The surface to be covered is mostly helical, and it mixes charged and amide side chains with a few aromatic and aliphatic ones. It belongs to a DNA-binding transcriptional regulator of the MarR family, and the binder is a helical minibinder of 89 residues.

Target sequence: MTTDLEALGQAIKRAQYRNHRTMDAALSDVGVSLVQWDALRAIDRMPGASGHDLAVATFQSDQAFGTLATRLVERDLIVRSAGRGRRLVHTLTDTGRAALDGGHEIAAEVLQDLFAPLHEAQRGALMEALAVLTAQETVIATSPATPARESSTTTNGSMPIRVARTV

Starting binder: SEERRAFLEAIKELSRAQDKSGDPNFDAIIDAWFAAKKLYDYFDNGGSGDPEADREEAREGRRVLEQALAQIEDPAVRAAIERLIGFLQ

In silico complex, binder last:
């Protein structure tokens, strides 16, 4: 039996939609959207990273990330300081860390429910398959296929400059 | 604001209607949900500070919602999208 690749692509889109919608709704309990929480996660994991590196990590244009970061500063979730050259360095405030940590607790619960229908072997196989699909640096589609890009219906046409990072 | 809370509630109604729906146009429902959520986040983040840019953002979201509505037959899903469109006059 040959897999219907169009159906597979739609299944990925539907799974990403359900994941995003469910996570975003649950994160409202700590006062942030999923996009905002992803930014806090990226800032925490990438100390000293440029705004560009953070934008890539969150699948946003430099301009979209800048606007998001400005809002996070206004909400006292992060601070920006001068880095090397004219780069800005982003760090979490105590309030931002509390939102990040609360979001991790919520995410753990939500993701357990979302993936509950899959056996552990299926989860592992899925993770491995997605890692292969997303590791291809030279794949520059006319529209990005990453889940975060598909969560926005209106983008400024920015694409990730770097598609993959090796862990 | 009361209006933003009502809009967010309408987004949740779309989600609930979609969860019960057998409508084959699931992709149109996805487009509607993301267009509405993008608008909610945009205005919850304070918009752009430029009234014309804010109106253009709302107009684009409305356009996407109307395109989705045209493809959907399920009455509950249609009603949820129509409610969202009603906020964007």
């Amino acid at each position: 039996m040959t897999t219907d690749l169009e159906a597979l692509g739609q299944a990925i889109k539907r799974a990403q939609y359900r994941n995003h919608r469910t996570m975003d709704a649950a994160l409202s309990d700590v006062g942030v959207s999923l996009v905002q929480w992803d930014a806090l996660r990226a800032i925490d994991r990438m100390p000293g990273a440029s705004g560009h590196d953070l934008a890539v990590a969150t699948f946003q244009s430099d301009q979209a990330f800048g606007t998001l970061a400005t809002r996070l500063v206004e909400r006292d979730l992060i601070v920006r300081s001068a880095g090397r050259g004219r780069r800005l360095v982003h760090t979490l405030t105590d309030t931002g860390r509390a939102a990040l940590d609360g979001g991790h607790e919520i995410a753990a619960e939500v993701l357990q429910d979302l993936f509950a229908p899959l056996h552990e072997a299926q989860r592992g196989a899925l993770m491995e398959a997605l890692a292969v699909l997303t590791a291809q640096e030279t794949v520059i589609a006319t529209s990005p296929a990453t889940p975060a890009r598909e969560s926005s219906t209106t983008t400024n046409g920015s694409m990730p400059i770097r598609v993959a990072r090796t862990v | 604001s009361e209006e933003r809370r009502a809009f967010l509630e309408a987004i949740k109604e779309l989600s609930r209607a979609q969860d019960k729906s057998g409508d084959p146009n699931f992709d149109a429902i996805i487009d509607a949900w993301f267009a509405a959520k993008k608008l909610y986040d945009y205005f919850d983040n304070g918009g752009s500070g430029d009234p014309e840019a804010d109106r253009e953002e709302a107009r684009e979201g409305r356009r996407v919602l109307e395109q989705a509505l045209a493809q959907i037959e399920d009455p509950a899903v249609r009603a949820a999208i129509e409610r969202l469109i009603g906020f964007l006059q």

All structures and binding effects here are model predictions, so experiments might show something different. Every mutation is in the binder, and each trial is built on and compared with the reference, meaning the best design so far.

Trial 1 pairs Asp19→Glu in helix 1 with Ile30→Val in helix 2, and relative to the reference, predicted complex formation seems about unchanged. Both mutations are conservative: one lengthens an acid by a carbon, and the other trims a branched hydrophobic side chain. Neither this variant nor the starting binder can be placed reliably on the target, so there are no contacts to compare. The starting binder stays the reference.

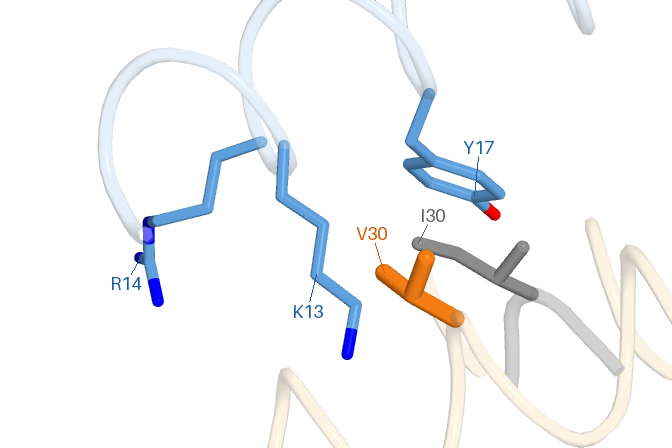
Ile30→Val near target Lys13, Arg14 and Tyr17, with the old side chain in gray, the new one in orange and target residues in blue. Each close-up shows one of several predicted models, with close polar atoms joined by dashes; the text counts only contacts that most of the models share.

Trial 2 makes Trp33→Ile and Phe34→Trp in helix 2, which in silico should lower affinity. One position loses its aromatic ring while its neighbor gains a larger one. Aromatic bulk may not be transferable between them, though without a dependable pose that is only an inference.

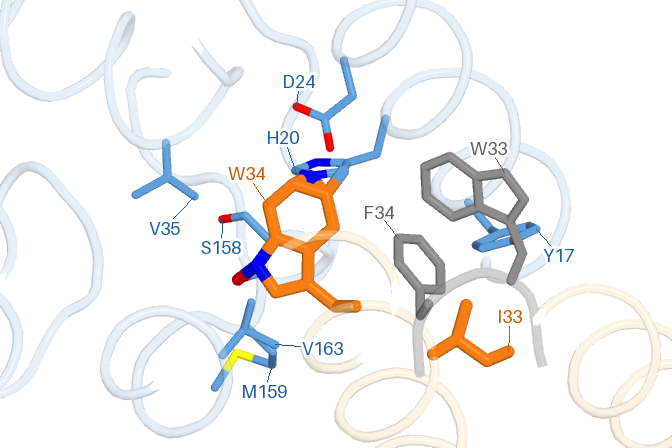
Trp33→Ile and Phe34→Trp, with target residues including Tyr17, His20, Asp24 and Met159.

When trial 3 introduces Asp27→Gln and Asp41→Thr, predicted binding declines. Helix 2 gives up two negative charges for neutral polar groups. This could weaken attraction to the target's lysines and arginines, but the complex is too uncertain to identify a lost partner.

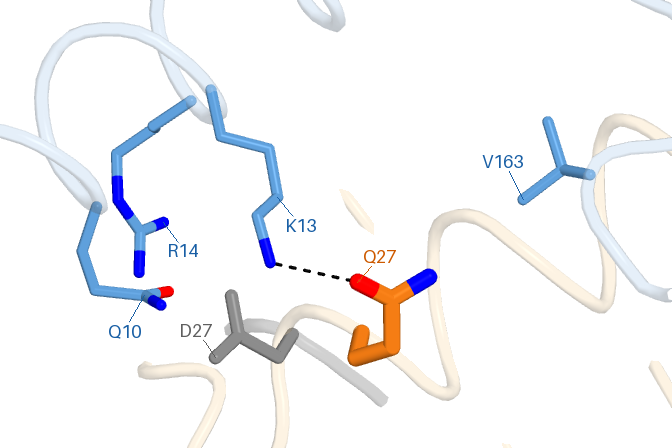
Asp27→Gln, with target Gln10, Lys13, Arg14 and Val163.

Trial 4 tests Ile30→Leu with Trp33→Asp, and computed affinity worsens. The positions lie about a turn apart on helix 2. Leucine only moves a branch point, whereas aspartate replaces a large ring with a small charge that is costly to bury. The second is the more drastic chemistry, but their effects cannot be separated.

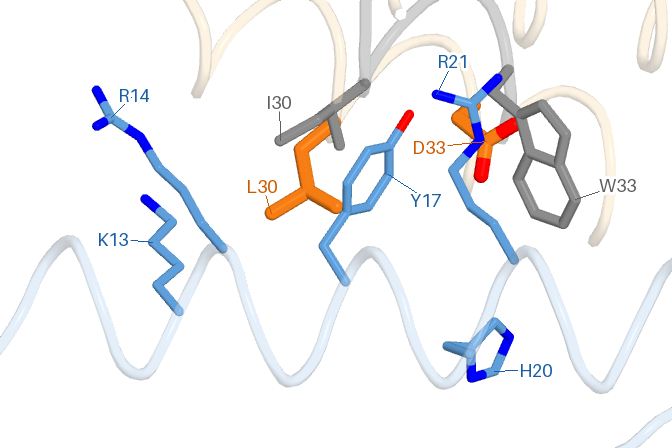
Ile30→Leu and Trp33→Asp beside target Lys13, Arg14, Tyr17, His20 and Arg21.

In trial 5, the variant carrying Asp27→Leu and Asp44→Gln is predicted to bind less tightly than the reference. As in trial 3, helix 2 loses two acids, including Asp27. The repetition suggests that negative charge is useful on this helix, although no reliable contacts back up the idea.

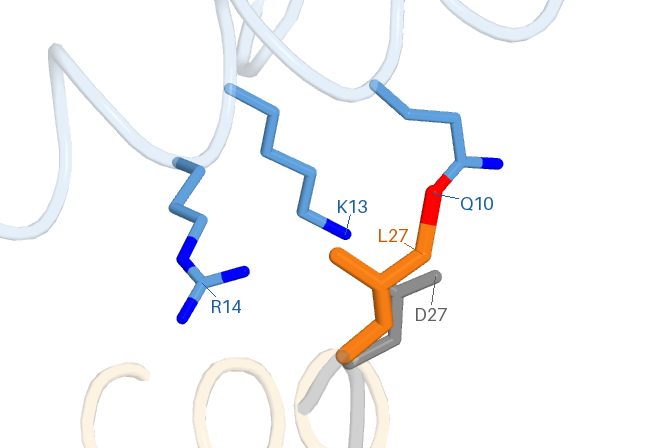
Asp27→Leu, with target Gln10, Lys13 and Arg14.

Trial 6 combines Ser15→Leu in helix 1 with Asn45→Glu in helix 2, and modelled affinity is compromised. A small hydroxyl becomes a hydrophobic branch, and a neutral amide becomes an acid. The placement is too uncertain to explain the loss, but extra negative charge is evidently no guarantee of a gain.

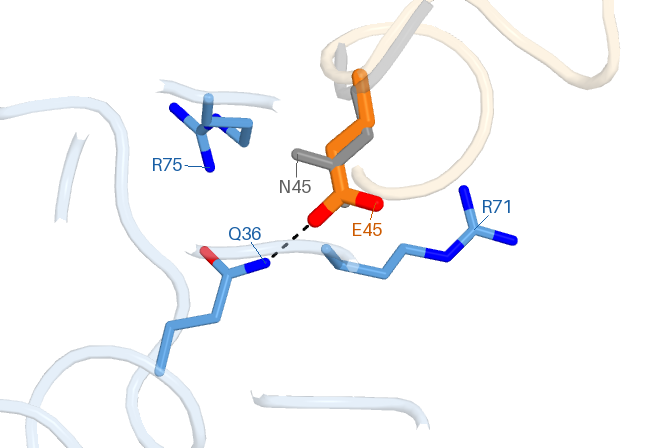
Asn45→Glu near target Gln36, Arg71 and Arg75, with the old binder laid onto the new pose.

Trial 7 brings Asp27→Pro and Ile30→Leu, which seem to disfavor the predicted complex relative to the reference. Proline removes both a charge and a backbone hydrogen-bond donor. It is often tolerated near the start of a helix, as here, so we cannot assume that helix 2 breaks, and no trustworthy pose settles the matter.

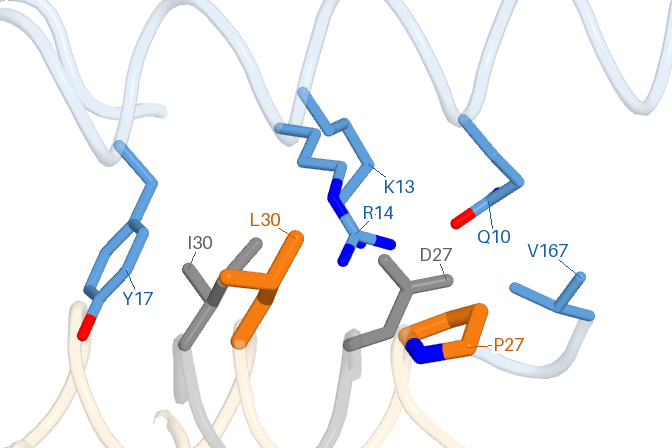
Asp27→Pro and Ile30→Leu, with target residues including Gln10, Lys13, Arg14 and Tyr17.

Trial 8 makes Ile30→Val and Phe34→Gln, which by computation should lower affinity. Both reduce the hydrophobic surface of helix 2. Since valine is tolerated in trial 1, suspicion falls on the loss of the phenyl ring, although valine has a different partner mutation there and neither complex is well defined.

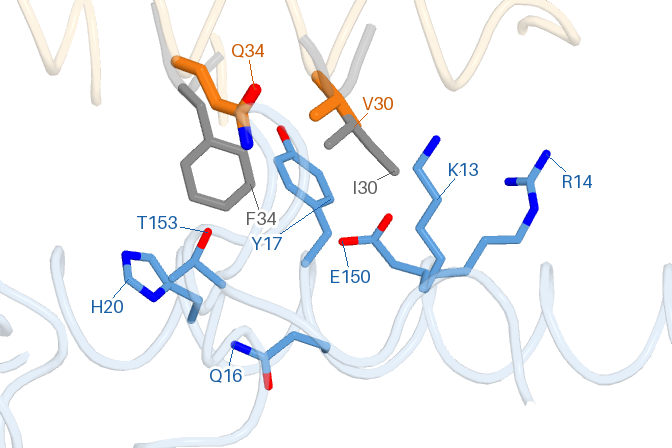
Ile30→Val and Phe34→Gln, with target residues including Lys13, Gln16, Tyr17 and His20.

When trial 9 puts Asp19→Leu into helix 1 and Asn45→Arg into helix 2, modelled binding falls. Both make the binder more positive, which may suit the target's basic patches poorly, but there are no dependable contacts to check. None of the mutations so far is carried forward.

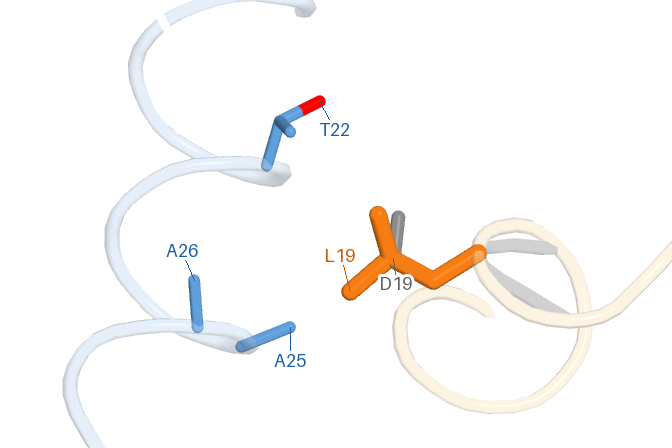
Asp19→Leu near target Thr22, Ala25 and Ala26, with the old binder laid onto the new pose.

Trial 10 tests Glu9→Arg and Gln18→Leu, both in helix 1, and predicted affinity improves greatly. The binder now takes a well-defined position, with its Leu18 resting against target Tyr17, while its Arg9 makes no lasting contact with the target. Leucine offers an aromatic ring a nonpolar surface without the cost of stripping water from an amide, which plausibly helps anchor the complex. Arg9 could still contribute indirectly, so the credit belongs to the pair. Both mutations enter the reference.

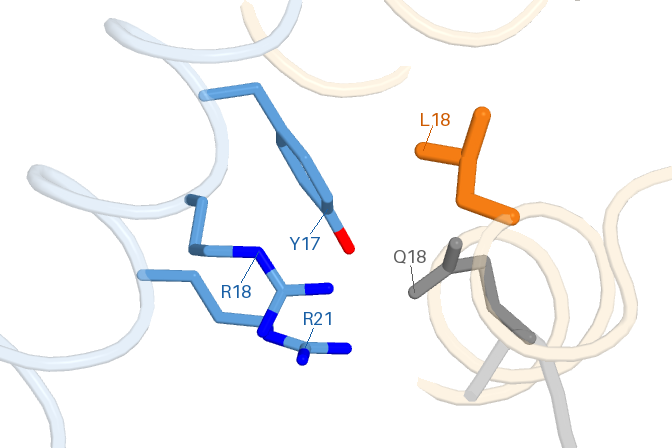
Gln18→Leu, with target Tyr17, Arg18 and Arg21.

In trial 11, the variant with Gly49→Asp and Asp54→Asn is expected to bind more tightly than the reference. Position 49 lies in the loop after helix 2 and position 54 in helix 3, and neither touches the target steadily before or after. The pose shifts, but direct contacts do not explain the gain. Replacing glycine might restrict the loop, or moving a negative charge might alter its local shape. Both mutations are kept, alongside Arg9 and Leu18.

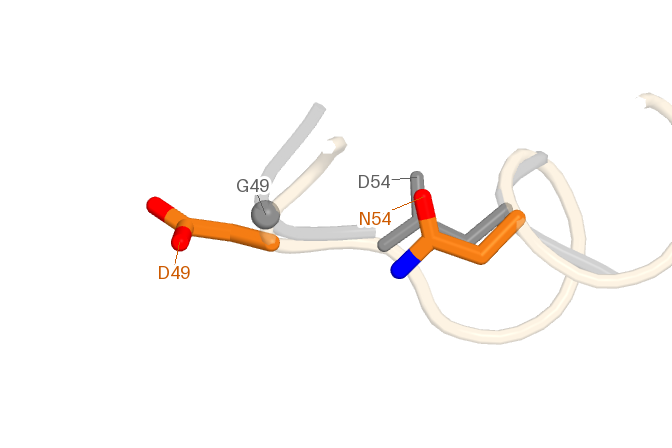
Gly49→Asp and Asp54→Asn, with no target residue close enough to be drawn.

Trial 12 combines Ile30→Tyr and Asn45→Val, toward opposite ends of helix 2, and predicted affinity is severely compromised. In the reference, binder Ile30 nestles among target Lys13, Arg14 and Tyr17, whereas the bulkier tyrosine loses Arg14. Binder Asn45 hydrogen-bonds to target Gln36 and lies against Leu68 and Arg71, but valine, with no polar side-chain group, keeps only Arg71. The binder also shifts. Its Asp27 gains a salt bridge to target Lys13 but stops packing against Gln10, its Ser15 loses a hydrogen bond to target Tyr17, and its Phe34 leaves target Gln16. Poor fit at one end and lost polarity at the other may both contribute.

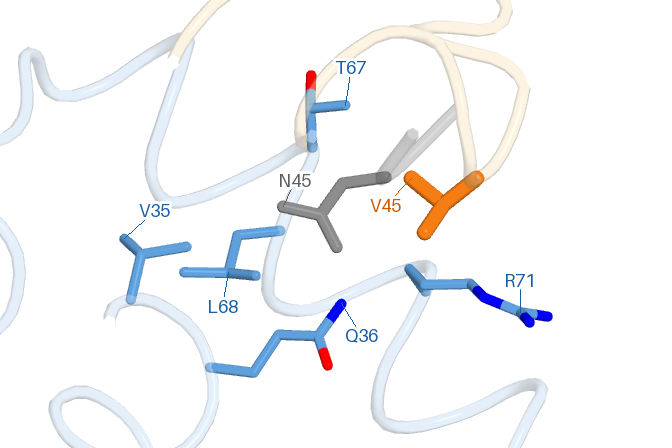
Asn45→Val, with target Val35, Gln36, Thr67, Leu68 and Arg71.

Trial 13 brings Asp31→Ser and Tyr42→Phe into helix 2, and relative to the reference they seem to strongly disfavor the modelled complex. The salt bridge from binder Asp31 to target Lys13 becomes a hydrogen bond from a neutral serine. Binder Tyr42 sits against target Ala64, while phenylalanine, lacking only the hydroxyl, merely grazes target Thr67. Binder Asp27 picks up a salt bridge to Lys13 but loses its hydrogen bond to target Gln10. Also lost are the bond from binder Ser15 to target Tyr17 and the packing of binder Asp41 against target Val35. A replacement salt bridge apparently does not make up for all this.

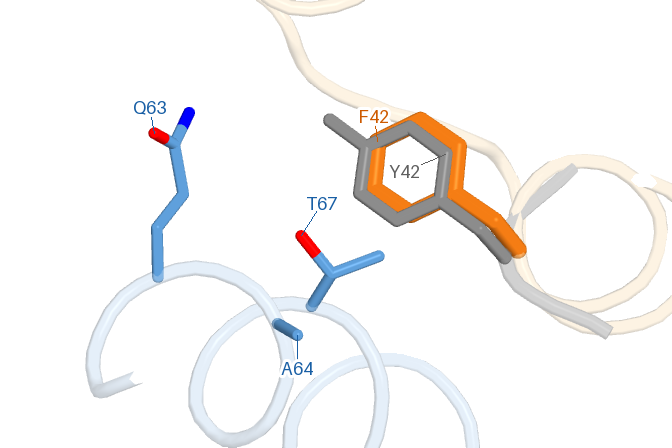
Tyr42→Phe, with target Gln63, Ala64 and Thr67.

Trial 14 makes Ser21→Leu, in the loop after helix 1, and Tyr42→His, which in silico should lower affinity sharply. Position 21 has no stable target contact in either form. Histidine, like phenylalanine, gives up target Ala64 and only brushes Thr67. The pose moves, and the backbone of binder Asp44 gains a hydrogen bond to target Arg71. Two different rings now miss the same contact, suggesting that the full length of tyrosine matters, although neither substitution is tested alone.

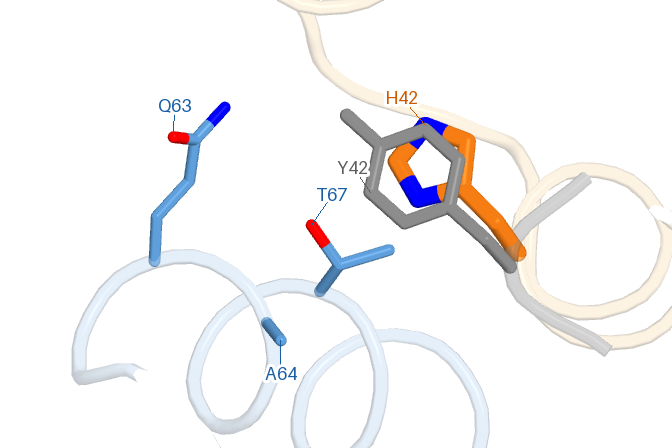
Tyr42→His beside target Gln63, Ala64 and Thr67.

When trial 15 introduces Ser15→Trp and Asn45→Glu, predicted binding declines steeply. In the reference these binder positions hydrogen-bond to target Tyr17 and Gln36, respectively, but the variant can no longer be placed with confidence. Tryptophan may be too large for the serine's space, and glutamate cannot donate a hydrogen bond as asparagine can. Having target Arg71 nearby does not ensure that an acid will help. The result echoes trial 6, which alters the same positions.

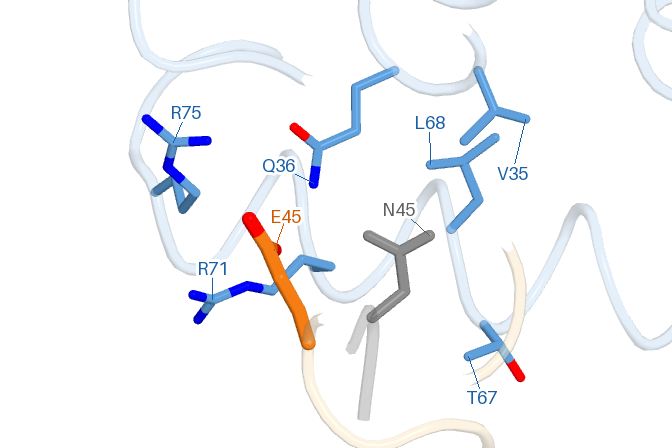
Asn45→Glu among target residues including Gln36, Leu68 and Arg71, with the variant laid onto the earlier design's pose.

Trial 16 tests Phe26→Leu in helix 2 with Ser48→Thr in the following loop, and computed affinity worsens greatly. Leucine still lies against target Arg14, though an aliphatic group cannot offer arginine the attraction that an aromatic face can. Binder Ser48 hydrogen-bonds to target Gln63, whereas threonine only skims Gln63 and Thr67, perhaps because its added methyl redirects the hydroxyl. As the pose shifts, binder Ser15 loses its bond to target Tyr17, and binder Asn45 its packing against target Arg71.

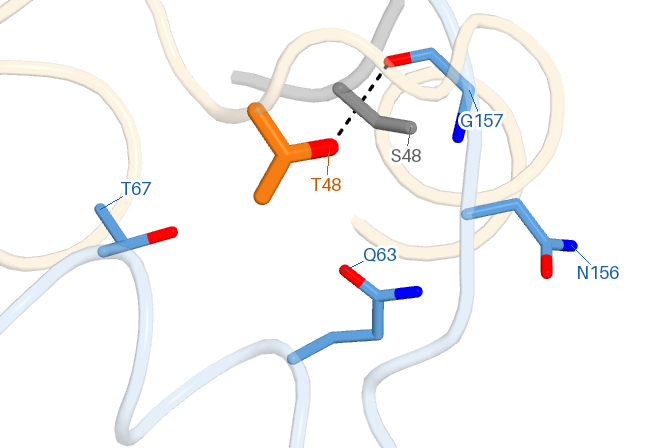
Ser48→Thr near target Gln63, Thr67, Asn156 and Gly157, with the old binder laid onto the new pose.

In trial 17, the variant with Ile30→Met and Asp41→Asn is predicted to bind far less tightly than the reference. Binder Asp41 touches target Val35 but also sits close to the like charge of target Asp24, a repulsion that asparagine should remove. Methionine, meanwhile, puts a long, flexible chain where compact isoleucine meets target Lys13, Arg14 and Tyr17. No reliable pose remains, so we cannot tell whether one mutation masks a benefit from the other or both do harm.

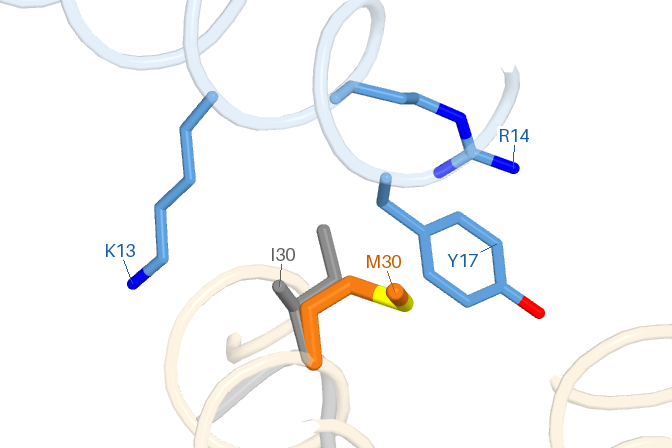
Ile30→Met near target Lys13, Arg14 and Tyr17, with the variant laid onto the earlier design's pose.

Trial 18 combines Asp27→Asn and Asp31→Ala, and expected affinity is heavily compromised. Binder Asp27 hydrogen-bonds to target Gln10 and rests against both Gln10 and Lys13, while asparagine hydrogen-bonds to Lys13 instead. Alanine at position 31 loses the salt bridge to Lys13 and makes no steady contact, so neither position now offers that lysine a countercharge, a likely source of the loss. The binder shifts and gains a backbone hydrogen bond between its Lys20 and target Arg14. However, its Ser15 loses the bond to target Tyr17, and its Ile30 and Phe34 pull away from target Arg14 and Gln16, respectively.

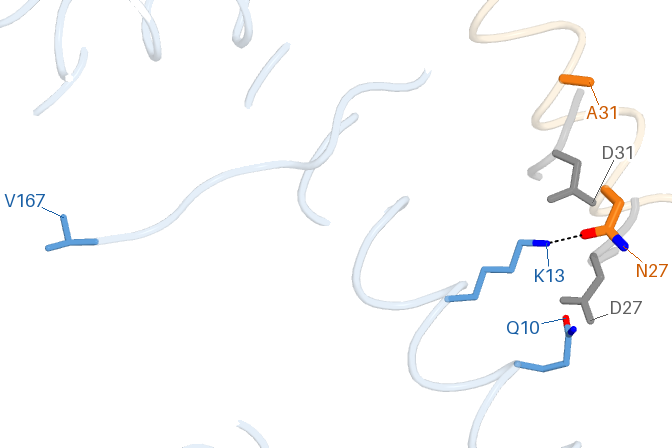
Asp27→Asn and Asp31→Ala, with target Gln10, Lys13 and Val167.

The best design overall is the reference established in trial 11. It carries Glu9→Arg, Gln18→Leu, Gly49→Asp and Asp54→Asn, has a confidently modelled interface, and is predicted to bind far better than the starting binder.

Final binder: SEERRAFLRAIKELSRALDKSGDPNFDAIIDAWFAAKKLYDYFDNGGSDDPEANREEAREGRRVLEQALAQIEDPAVRAAIERLIGFLQ

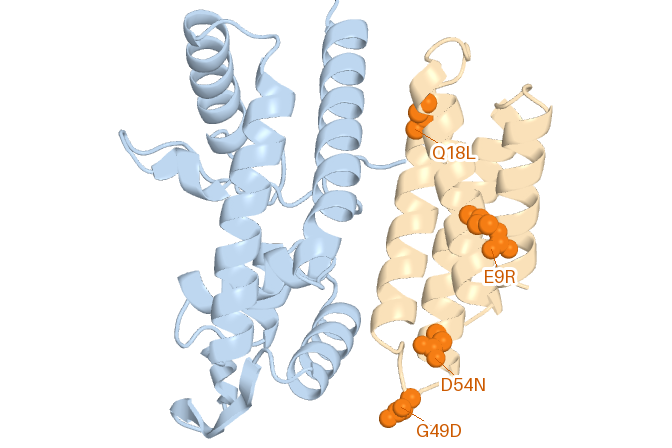
The whole final complex, with the target in pale blue, the binder in pale orange and the side chains that differ from the start as orange spheres.

The predictions favor a binder that surrounds target Tyr17 with closely fitted hydrophobic groups: leucine at position 18, isoleucine at 30, and the aromatic Trp33 and Phe34, both of which also cover target His20. A small hydroxyl at binder position 15 adds a hydrogen bond to that tyrosine, and binder Phe26 lies against target Arg14. Around this core the charges are complementary, with binder Asp19 pairing with target Arg21, binder Asp31 with target Lys13, and binder Lys37 with target Asp24. Binder Asp27 supplies a hydrogen bond to target Gln10.

At the far end of helix 2 and in the loop beyond, the predictions favor polar side chains of particular shapes: tyrosine at 42 against target Ala64, asparagine at 45 for target Gln36, and serine at 48 for target Gln63. They argue against neutralizing the acids at 27 and 31, adding bulk at 15 or 30, removing the rings at 33 and 34, and assuming that a similar side chain will serve at 26, 42, 45 or 48. Because every trial changes two residues, each of these preferences is an inference from paired mutations and modelled contacts.